# Redesigning a minibinder for an ATP-dependent zinc protease

The starting design is a helical minibinder of 66 residues, set against an ATP-dependent zinc protease, or possibly one domain of it.

Target: MTQSNTLGWYEWVSLPELGLPAIKAKVDTGARTSCLHTYRVEPFNRDGEPWIRFHVHPLQHNSDTSICCEAKVKEQRQVRDSGGHTTLRYVIETTISLGTLLHQVEITLTARDDMQFRMLLGRTSIPRGCVVDPHRSRLMSGKPASKKKSKKAES

Starting design: QAIRLSLSELYEMMVRLARRLVERKGSGRRENRRIFEEFERALRAAENAEEMYEAFARFYAQFRRQ

Predicted complex (target, then binder):
């Protein structure tokens, strides 16, 4: 039942350094680099180095949860979209947690609003030897272990 | 709609991640245990996802400091 090398067509991943312990990512094998949908993008300097501040809605159908993230800019990269147009995008490098895996990845920041998924997981974020099952989901990330809830039942 | 994460599932994911981060770090184990326990209490008291994400941000900020 546990297949540590098989991803579903979407997974819940974590980007802890960005303050995003849970974000839903659709696997996009047509893309080399992972992409994060962002808004209110503001570049700035910190200690003489380029940084970027941006905002993310990590949960679908929940625009009340907005996380302000900051990351060091690795570079700006020309990225060609499916329509053949190139755009200049900020690239950050950050840690991704996917199932039991924890590794550094590059993520491009985009202002396009994908209402269904705020993150796309590209090939460079998928470990070697992994395969994707297009008919199942949450295979590598799995459901969290069943745990006693501590939420109050009163309301 | 069908792809939403319940607060219970979000809690489990956050605790799992935080535990892994603490366990992987070789130094500061007592302090990291303290901040993990504070984090878990904050998660149990949280009434919505935003409060849960804020709790994680506080945990991670303390965790990074060592």
């Amino acid at each position: 039942m546990t297949q540590s090398n098989t991803l579903g067509w979407y997974e819940w991943v974590s980007l802890p350094e960005l303050g995003l312990p849970a974000i839903k990512a659709k696997v996009d094998t047509g893309a080399r680099t992972s992409c994060l949908h962002t808004y209110r993008v503001e570049p700035f300097n910190r200690d003489g180095e380029p940084w970027i501040r941006f905002h993310v809605h990590p949960l679908q159908h929940n625009s009340d949860t907005s996380i302000c993230c900051e990351a060091k800019v690795k570079e700006q990269r020309q990225v060609r979209d499916s329509g053949g147009h190139t755009t200049l995008r900020y690239v950050i490098e950050t840690t991704i947690s996917l199932g039991t895996l924890l590794h550094q990845v590059e993520i491009t920041l985009t202002a396009r609003d994908d209402m269904q998924f705020r993150m796309l997981l590209g090939r460079t974020s998928i470990p070697r030897g992994c395969v994707v099952d297009p008919h199942r989901s949450r295979l590598m990330s799995g459901k969290p272990a069943s745990k006693k809830k501590s939420k109050k039942a009163e309301s | 709609q069908a792809i939403r994460l319940s607060l219970s599932e979000l809690y489990e994911m956050m605790v799992r991640l935080a535990r892994r981060l603490v366990e992987r770090k070789g130094s500061g184990r007592r302090e990291n245990r303290r901040i993990f326990e504070e984090f878990e209490r904050a998660l149990r008291a949280a009434e919505n996802a935003e409060e849960m994400y804020e709790a994680f941000a506080r945990f991670y900020a303390q965790f990074r400091r060592q």

In the binder's opening loop, Ile3 and Leu5 lie against the target's Tyr10 and Trp12. Helix 1 runs across the target's Trp12, Pro21 and Leu102, with its Glu9 forming a salt bridge to target Arg138. Helix 3 brings the aromatic rings of Tyr53, Phe56 and Tyr60 to the surface around the target's Pro16, Pro21 and Ile67.

All structures and binding effects here come from evaluating computer models, and none is measured. Each mutant is compared with its parent, the best design up to that point.

## Tyr53Met

Might the Tyr53Met mutant be expected to bind more poorly?

Prediction: Yes, poorer binding is expected.

In the parent, this helix 3 tyrosine rests against the target's Pro21, Pro58, Thr65 and Ile67 and hydrogen-bonds to the backbone of Ala22. Methionine has neither ring nor hydroxyl, which may matter, but the mutant cannot be placed reliably enough to read its contacts. Tyr53 stays.

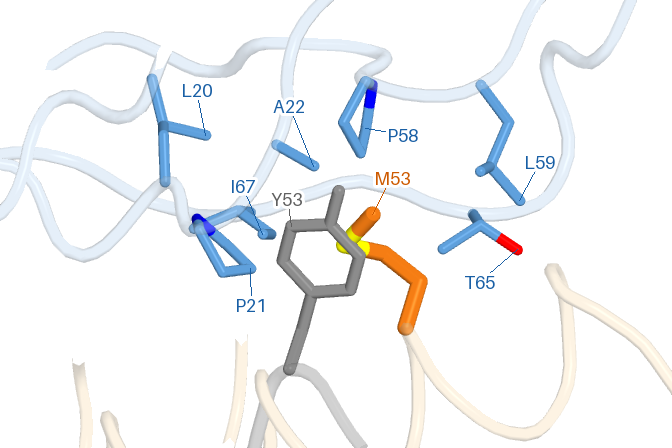
Tyr53Met near target Pro21, Pro58, Thr65 and Ile67, with the old side chain gray, the new one orange and target residues blue. These views use one predicted model apiece and draw its polar contacts as dashes; the text counts only contacts that most of the models share.

## Arg20Tyr

Is Arg20Tyr a predicted gain, loss or neutral change for binding?

Prediction: Gain.

Arg20, on helix 1, hydrogen-bonds to the backbone of target Gly99 and leans on Thr100. Tyrosine instead lies against Pro16 and Leu102, nonpolar partners that plausibly suit a ring. The binder also shifts: its Ala49 and Glu50 reach target Leu59, while its Arg24 leaves Leu102 and its Phe56 leaves Pro16. This mutant becomes the parent.

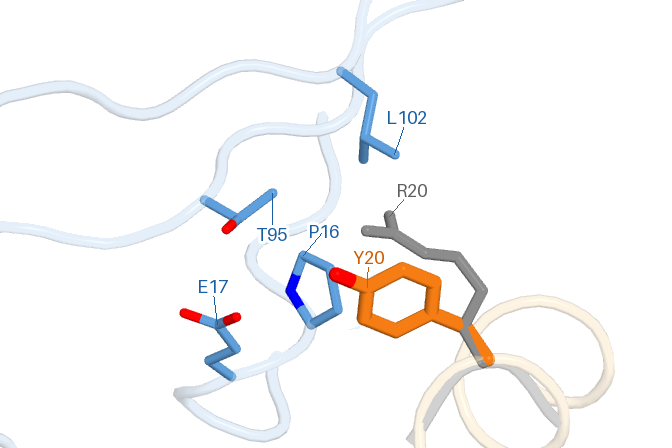
Arg20Tyr near target Pro16 and Leu102, with the old binder laid onto the new pose.

## Phe56Met

If the binder carried Phe56Met, would its modelled binding get stronger?

Prediction: No, it would weaken greatly.

Phe56, on helix 3, covers the target's Gly19 and Pro21. Methionine keeps only Pro21, the pose moves, and binder Met13 loses target Trp12. Glycine leaves its backbone exposed, and a flat ring probably covers that better than a flexible chain. Phe56 is kept.

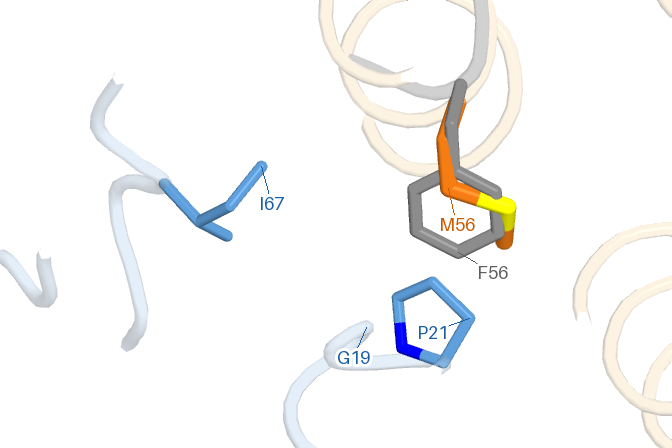
Phe56Met beside target Gly19, Pro21 and Ile67.

## Arg4Glu

Real talk: is Arg4Glu bad news for predicted binding?

Prediction: No, good news: binding improves.

In the opening loop, Arg4 only grazes target Arg138, and glutamate only grazes Trp12, so direct contacts explain little. Removing a positive charge near a target arginine may ease repulsion. Glu4 is carried forward.

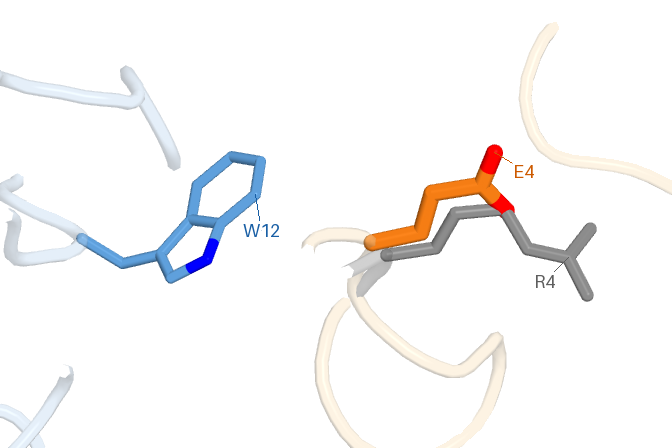
Arg4Glu beside target Trp12.

## Leu5Val

Should we expect Leu5Val to weaken binding?

Prediction: Yes, and by a lot.

Both side chains sit against target Trp12, so no lost partner accounts for the drop. Valine is shorter and branches closer to the backbone, and it may fit the tryptophan ring less snugly from this loop. Leu5 remains.

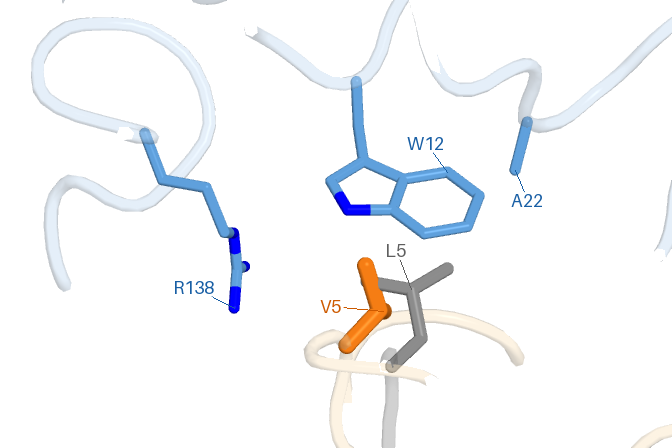
Leu5Val with target Trp12, Ala22 and Arg138.

## Glu50Phe

Gain, loss or neutral: how does Glu50Phe fare in the model?

Prediction: Loss.

Glu50, on helix 3, brushes the target's Leu59, Asn62 and Thr65. Phenylalanine only brushes Asp64 and Thr65, and binder Ile3 loses its packing against target Lys24. This largely polar edge seems to offer a hydrophobic ring little to settle into. The parent stands.

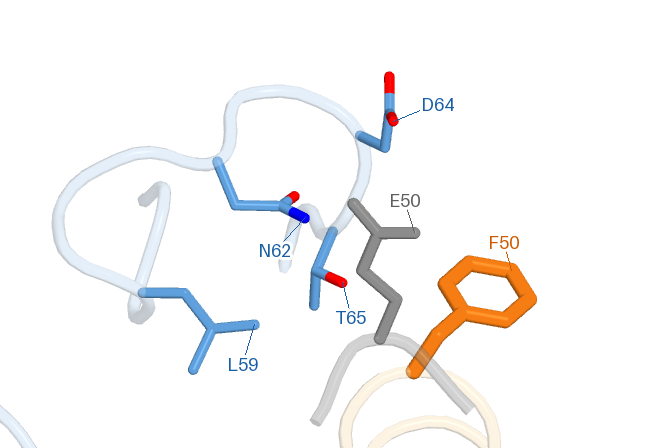
Glu50Phe near target Leu59, Asn62, Asp64 and Thr65.

## Tyr53Ser

Would Tyr53Ser be expected to tighten binding?

Prediction: No, binding would be much weaker.

Tyr53 now spans the target's Pro21, Pro58, Leu59, Thr65 and Ile67. Serine makes only glancing contact with Pro58, Leu59 and Thr65. It keeps a hydroxyl but is probably far too small to fill the site, and it is dropped.

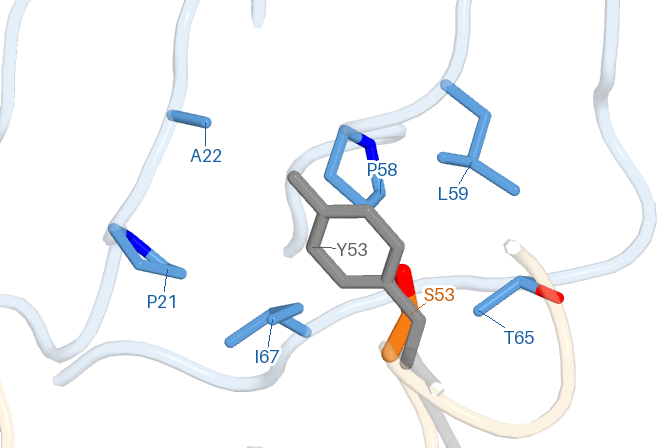
Tyr53Ser among target Pro21, Pro58, Leu59, Thr65 and Ile67.

## Tyr53Ile

Does Tyr53Ile spell trouble for modelled binding?

Prediction: Yes, binding suffers.

Isoleucine keeps the tyrosine's contacts with target Pro58, Leu59, Thr65 and Ile67 but misses Pro21. As the pose shifts, binder Glu4 gains a hydrogen bond to target Tyr10 and a salt bridge to Lys24, while binder Ile3 stops packing against that lysine. Taken with methionine and serine, this suggests that the site needs the ring's breadth as well as nonpolar character. Tyr53 is retained.

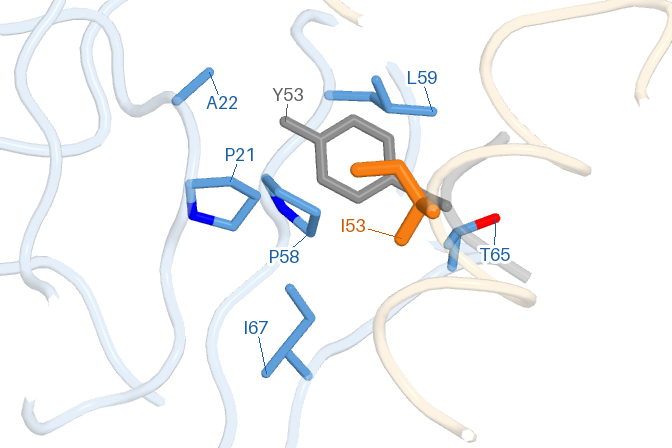
Tyr53Ile among target Pro21, Pro58, Leu59, Thr65 and Ile67.

## Glu12Tyr

Might Glu12Tyr lower the predicted affinity?

Prediction: No, binding should be similar.

Glu12, on helix 1, skims the target's tail from Pro144 to Lys147. Tyrosine settles against Pro144, but this lysine-rich tail may be too mobile for the contact to be worth much. The replacement is not adopted.

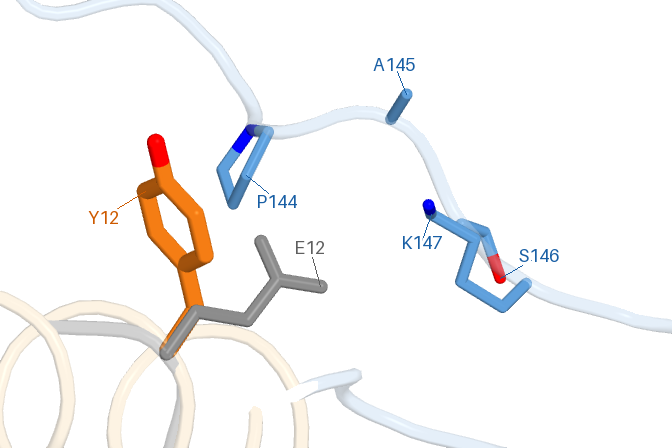
Glu12Tyr beside target Pro144, Ala145, Ser146 and Lys147.

## Ile3Asp

Which label fits the computed effect of Ile3Asp: gain, loss or neutral?

Prediction: Gain.

Ile3 lies against the target's Tyr10 and Lys24, with a backbone hydrogen bond to the lysine. Aspartate gives up the lysine packing, keeps the other contacts and adds a hydrogen bond to Tyr10. A carboxylate plausibly suits a spot bordered by a hydroxyl and a positive charge. Asp3 joins the parent.

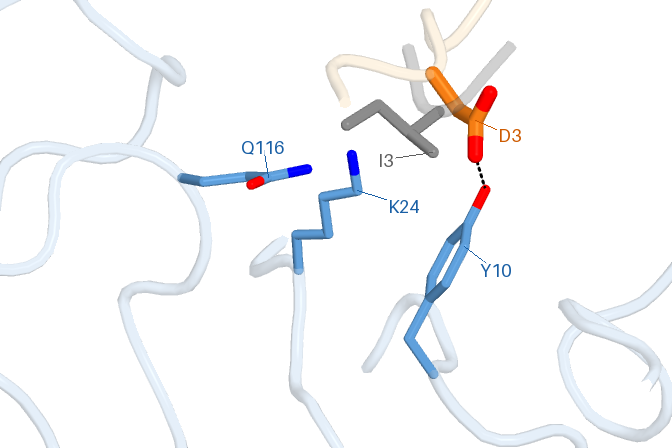
Ile3Asp with target Tyr10, Lys24 and Gln116.

## Leu17Thr/Tyr60Leu

With Leu17Thr/Tyr60Leu, would the binder be predicted to hold on more strongly?

Prediction: Yes, binding would get stronger.

On helix 1, Thr17 keeps leucine's contacts with target Pro16 and Pro21. On helix 3, Tyr60 lies against target Leu18 and Gly19, whereas Leu60 meets Gly19 and Ile67.

The pose shifts, giving new hydrogen bonds from binder Tyr20 to target Glu17 and from binder Arg64 to the backbone of target Leu18. Binder Glu50 packs against target Leu59, while binder Asp3 loses its backbone bond to target Lys24. Smaller side chains may let the helices reseat, but neither replacement can be credited alone. Both are carried forward.

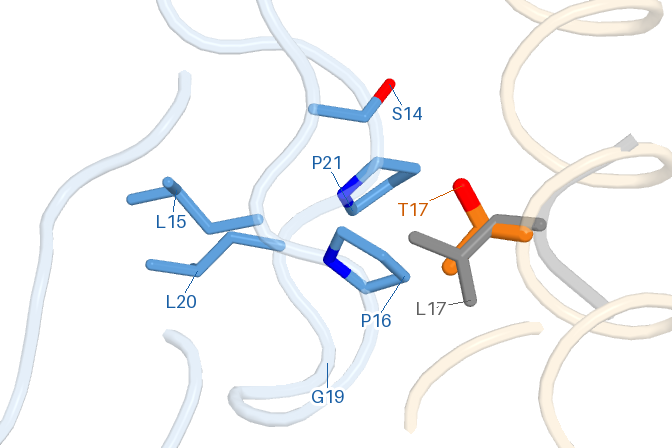
Leu17Thr near target Ser14, Pro16, Gly19 and Pro21.

## Tyr20Asn

Frankly, does Tyr20Asn hurt predicted binding?

Prediction: Yes, it does.

Tyr20 rests on the target's Pro16 and Leu102 and hydrogen-bonds to Glu17. Asparagine retains only Pro16. Elsewhere, binder Met13 picks up target Val13 and binder Leu60 loses target Ile67. With arginine also ranking below tyrosine, the position appears to favor a ring with a polar tip. Tyr20 stays.

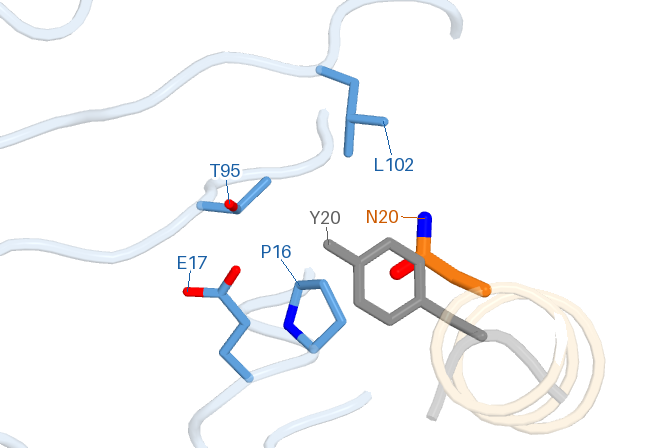
Tyr20Asn near target Pro16, Glu17 and Leu102.

## Ala57Val

Is poorer binding expected from Ala57Val?

Prediction: No, binding should be much the same.

Ala57, on helix 3, just reaches target Ile67, and valine lightly touches Ser66 as well. Binder Phe56 gains Ile67, but binder Leu60 loses it and binder Ala49 loses target Leu59. These changes may simply cancel, and the parent is unchanged.

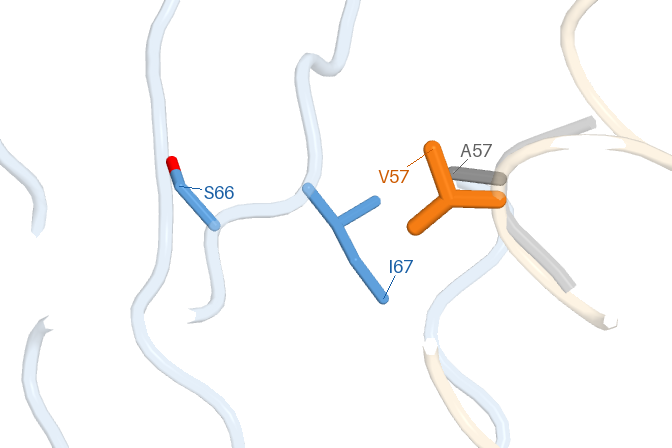
Ala57Val beside target Ser66 and Ile67.

## Leu10Gln

Does the model make Leu10Gln a gain, a loss or neutral?

Prediction: Neutral.

Leu10, on helix 1, grazes target Ala22, and glutamine grazes Leu59 instead. Neither engages firmly, which probably explains why a polar side chain is tolerated. Leu10 is kept.

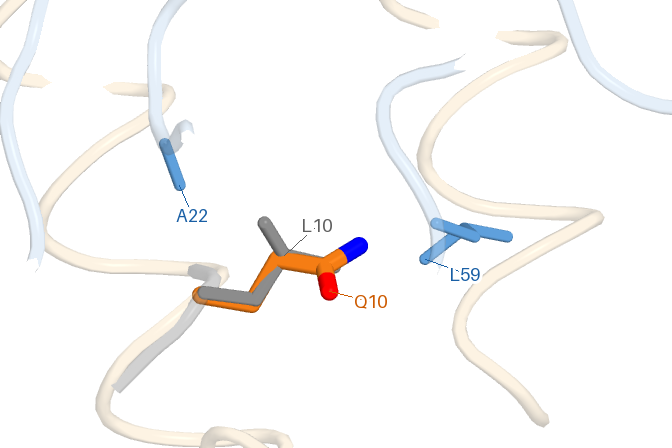
Leu10Gln near target Ala22 and Leu59.

## Ala2Pro

If the binder carried Ala2Pro, would predicted binding strengthen?

Prediction: No, it would stay about the same.

Neither residue makes lasting contact with the target. Proline restricts the backbone, but that seems to matter little so near the start of the chain. Ala2 remains.

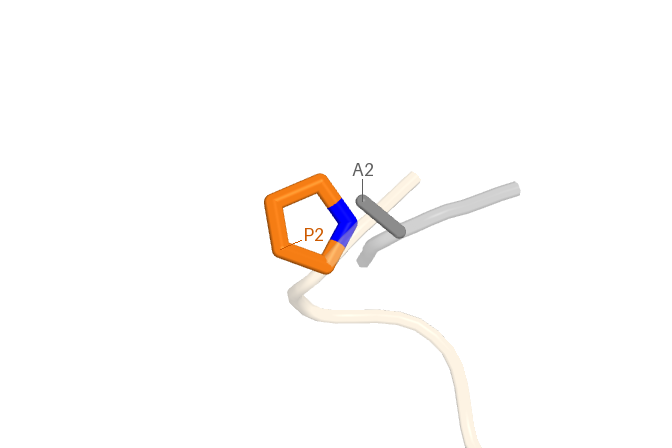
Ala2Pro, with no target residue close enough to draw.

## Arg30Ala

Is Arg30Ala bad news for computed binding?

Prediction: No, it's neutral news.

This helix 2 position has no consistent target partner as arginine or alanine, so removing the charge presumably costs the interface little. The parent keeps Arg30.

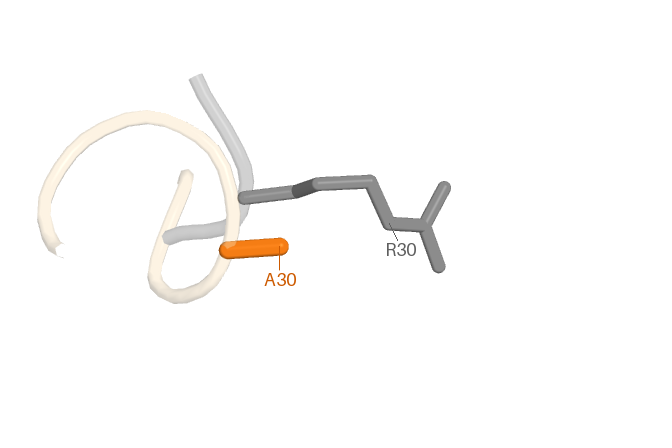
Arg30Ala, with no target residue within drawing range.

## The final design

The best design carries Ile3Asp/Arg4Glu/Leu17Thr/Arg20Tyr/Tyr60Leu. It is predicted to bind far better than the start, and its interface is modelled with confidence.

Final design: QADELSLSELYEMMVRTARYLVERKGSGRRENRRIFEEFERALRAAENAEEMYEAFARFLAQFRRQ

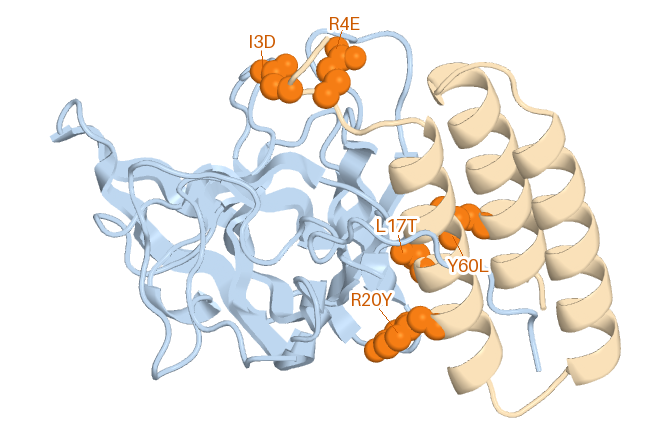
The final complex, with the target pale blue, the binder pale orange and side chains that differ from the start as orange spheres.

## What this target wants

The predictions favor broad cover of the surface around target Pro21. Binder Tyr53 spans that proline, Pro58, Leu59, Thr65 and Ile67, and binder Phe56 covers it along with Gly19. Binder Met13, Met14 and Thr17 close in from helix 1. They also favor tyrosine at binder position 20, with its ring on target Pro16 and Leu102 and a hydrogen bond to Glu17. The smaller Thr17 and Leu60 are supported only as a pair.

In the binder's opening loop, the models prefer leucine at position 5, against target Trp12, and acidic residues at 3 and 4. In the final model, binder Asp3 and Glu9 form salt bridges with target Lys24 and Arg138 respectively. Along helix 3, binder Glu50 hydrogen-bonds to target Asn62, and binder Arg64 to the backbone of Leu18 and Cys68.

The predictions argue against giving up the rings at binder positions 20, 53 and 56, shortening Leu5 to valine, or putting phenylalanine at the polar edge beside position 50. The replacements tried at binder positions 2, 10, 12, 30 and 57 make little predicted difference.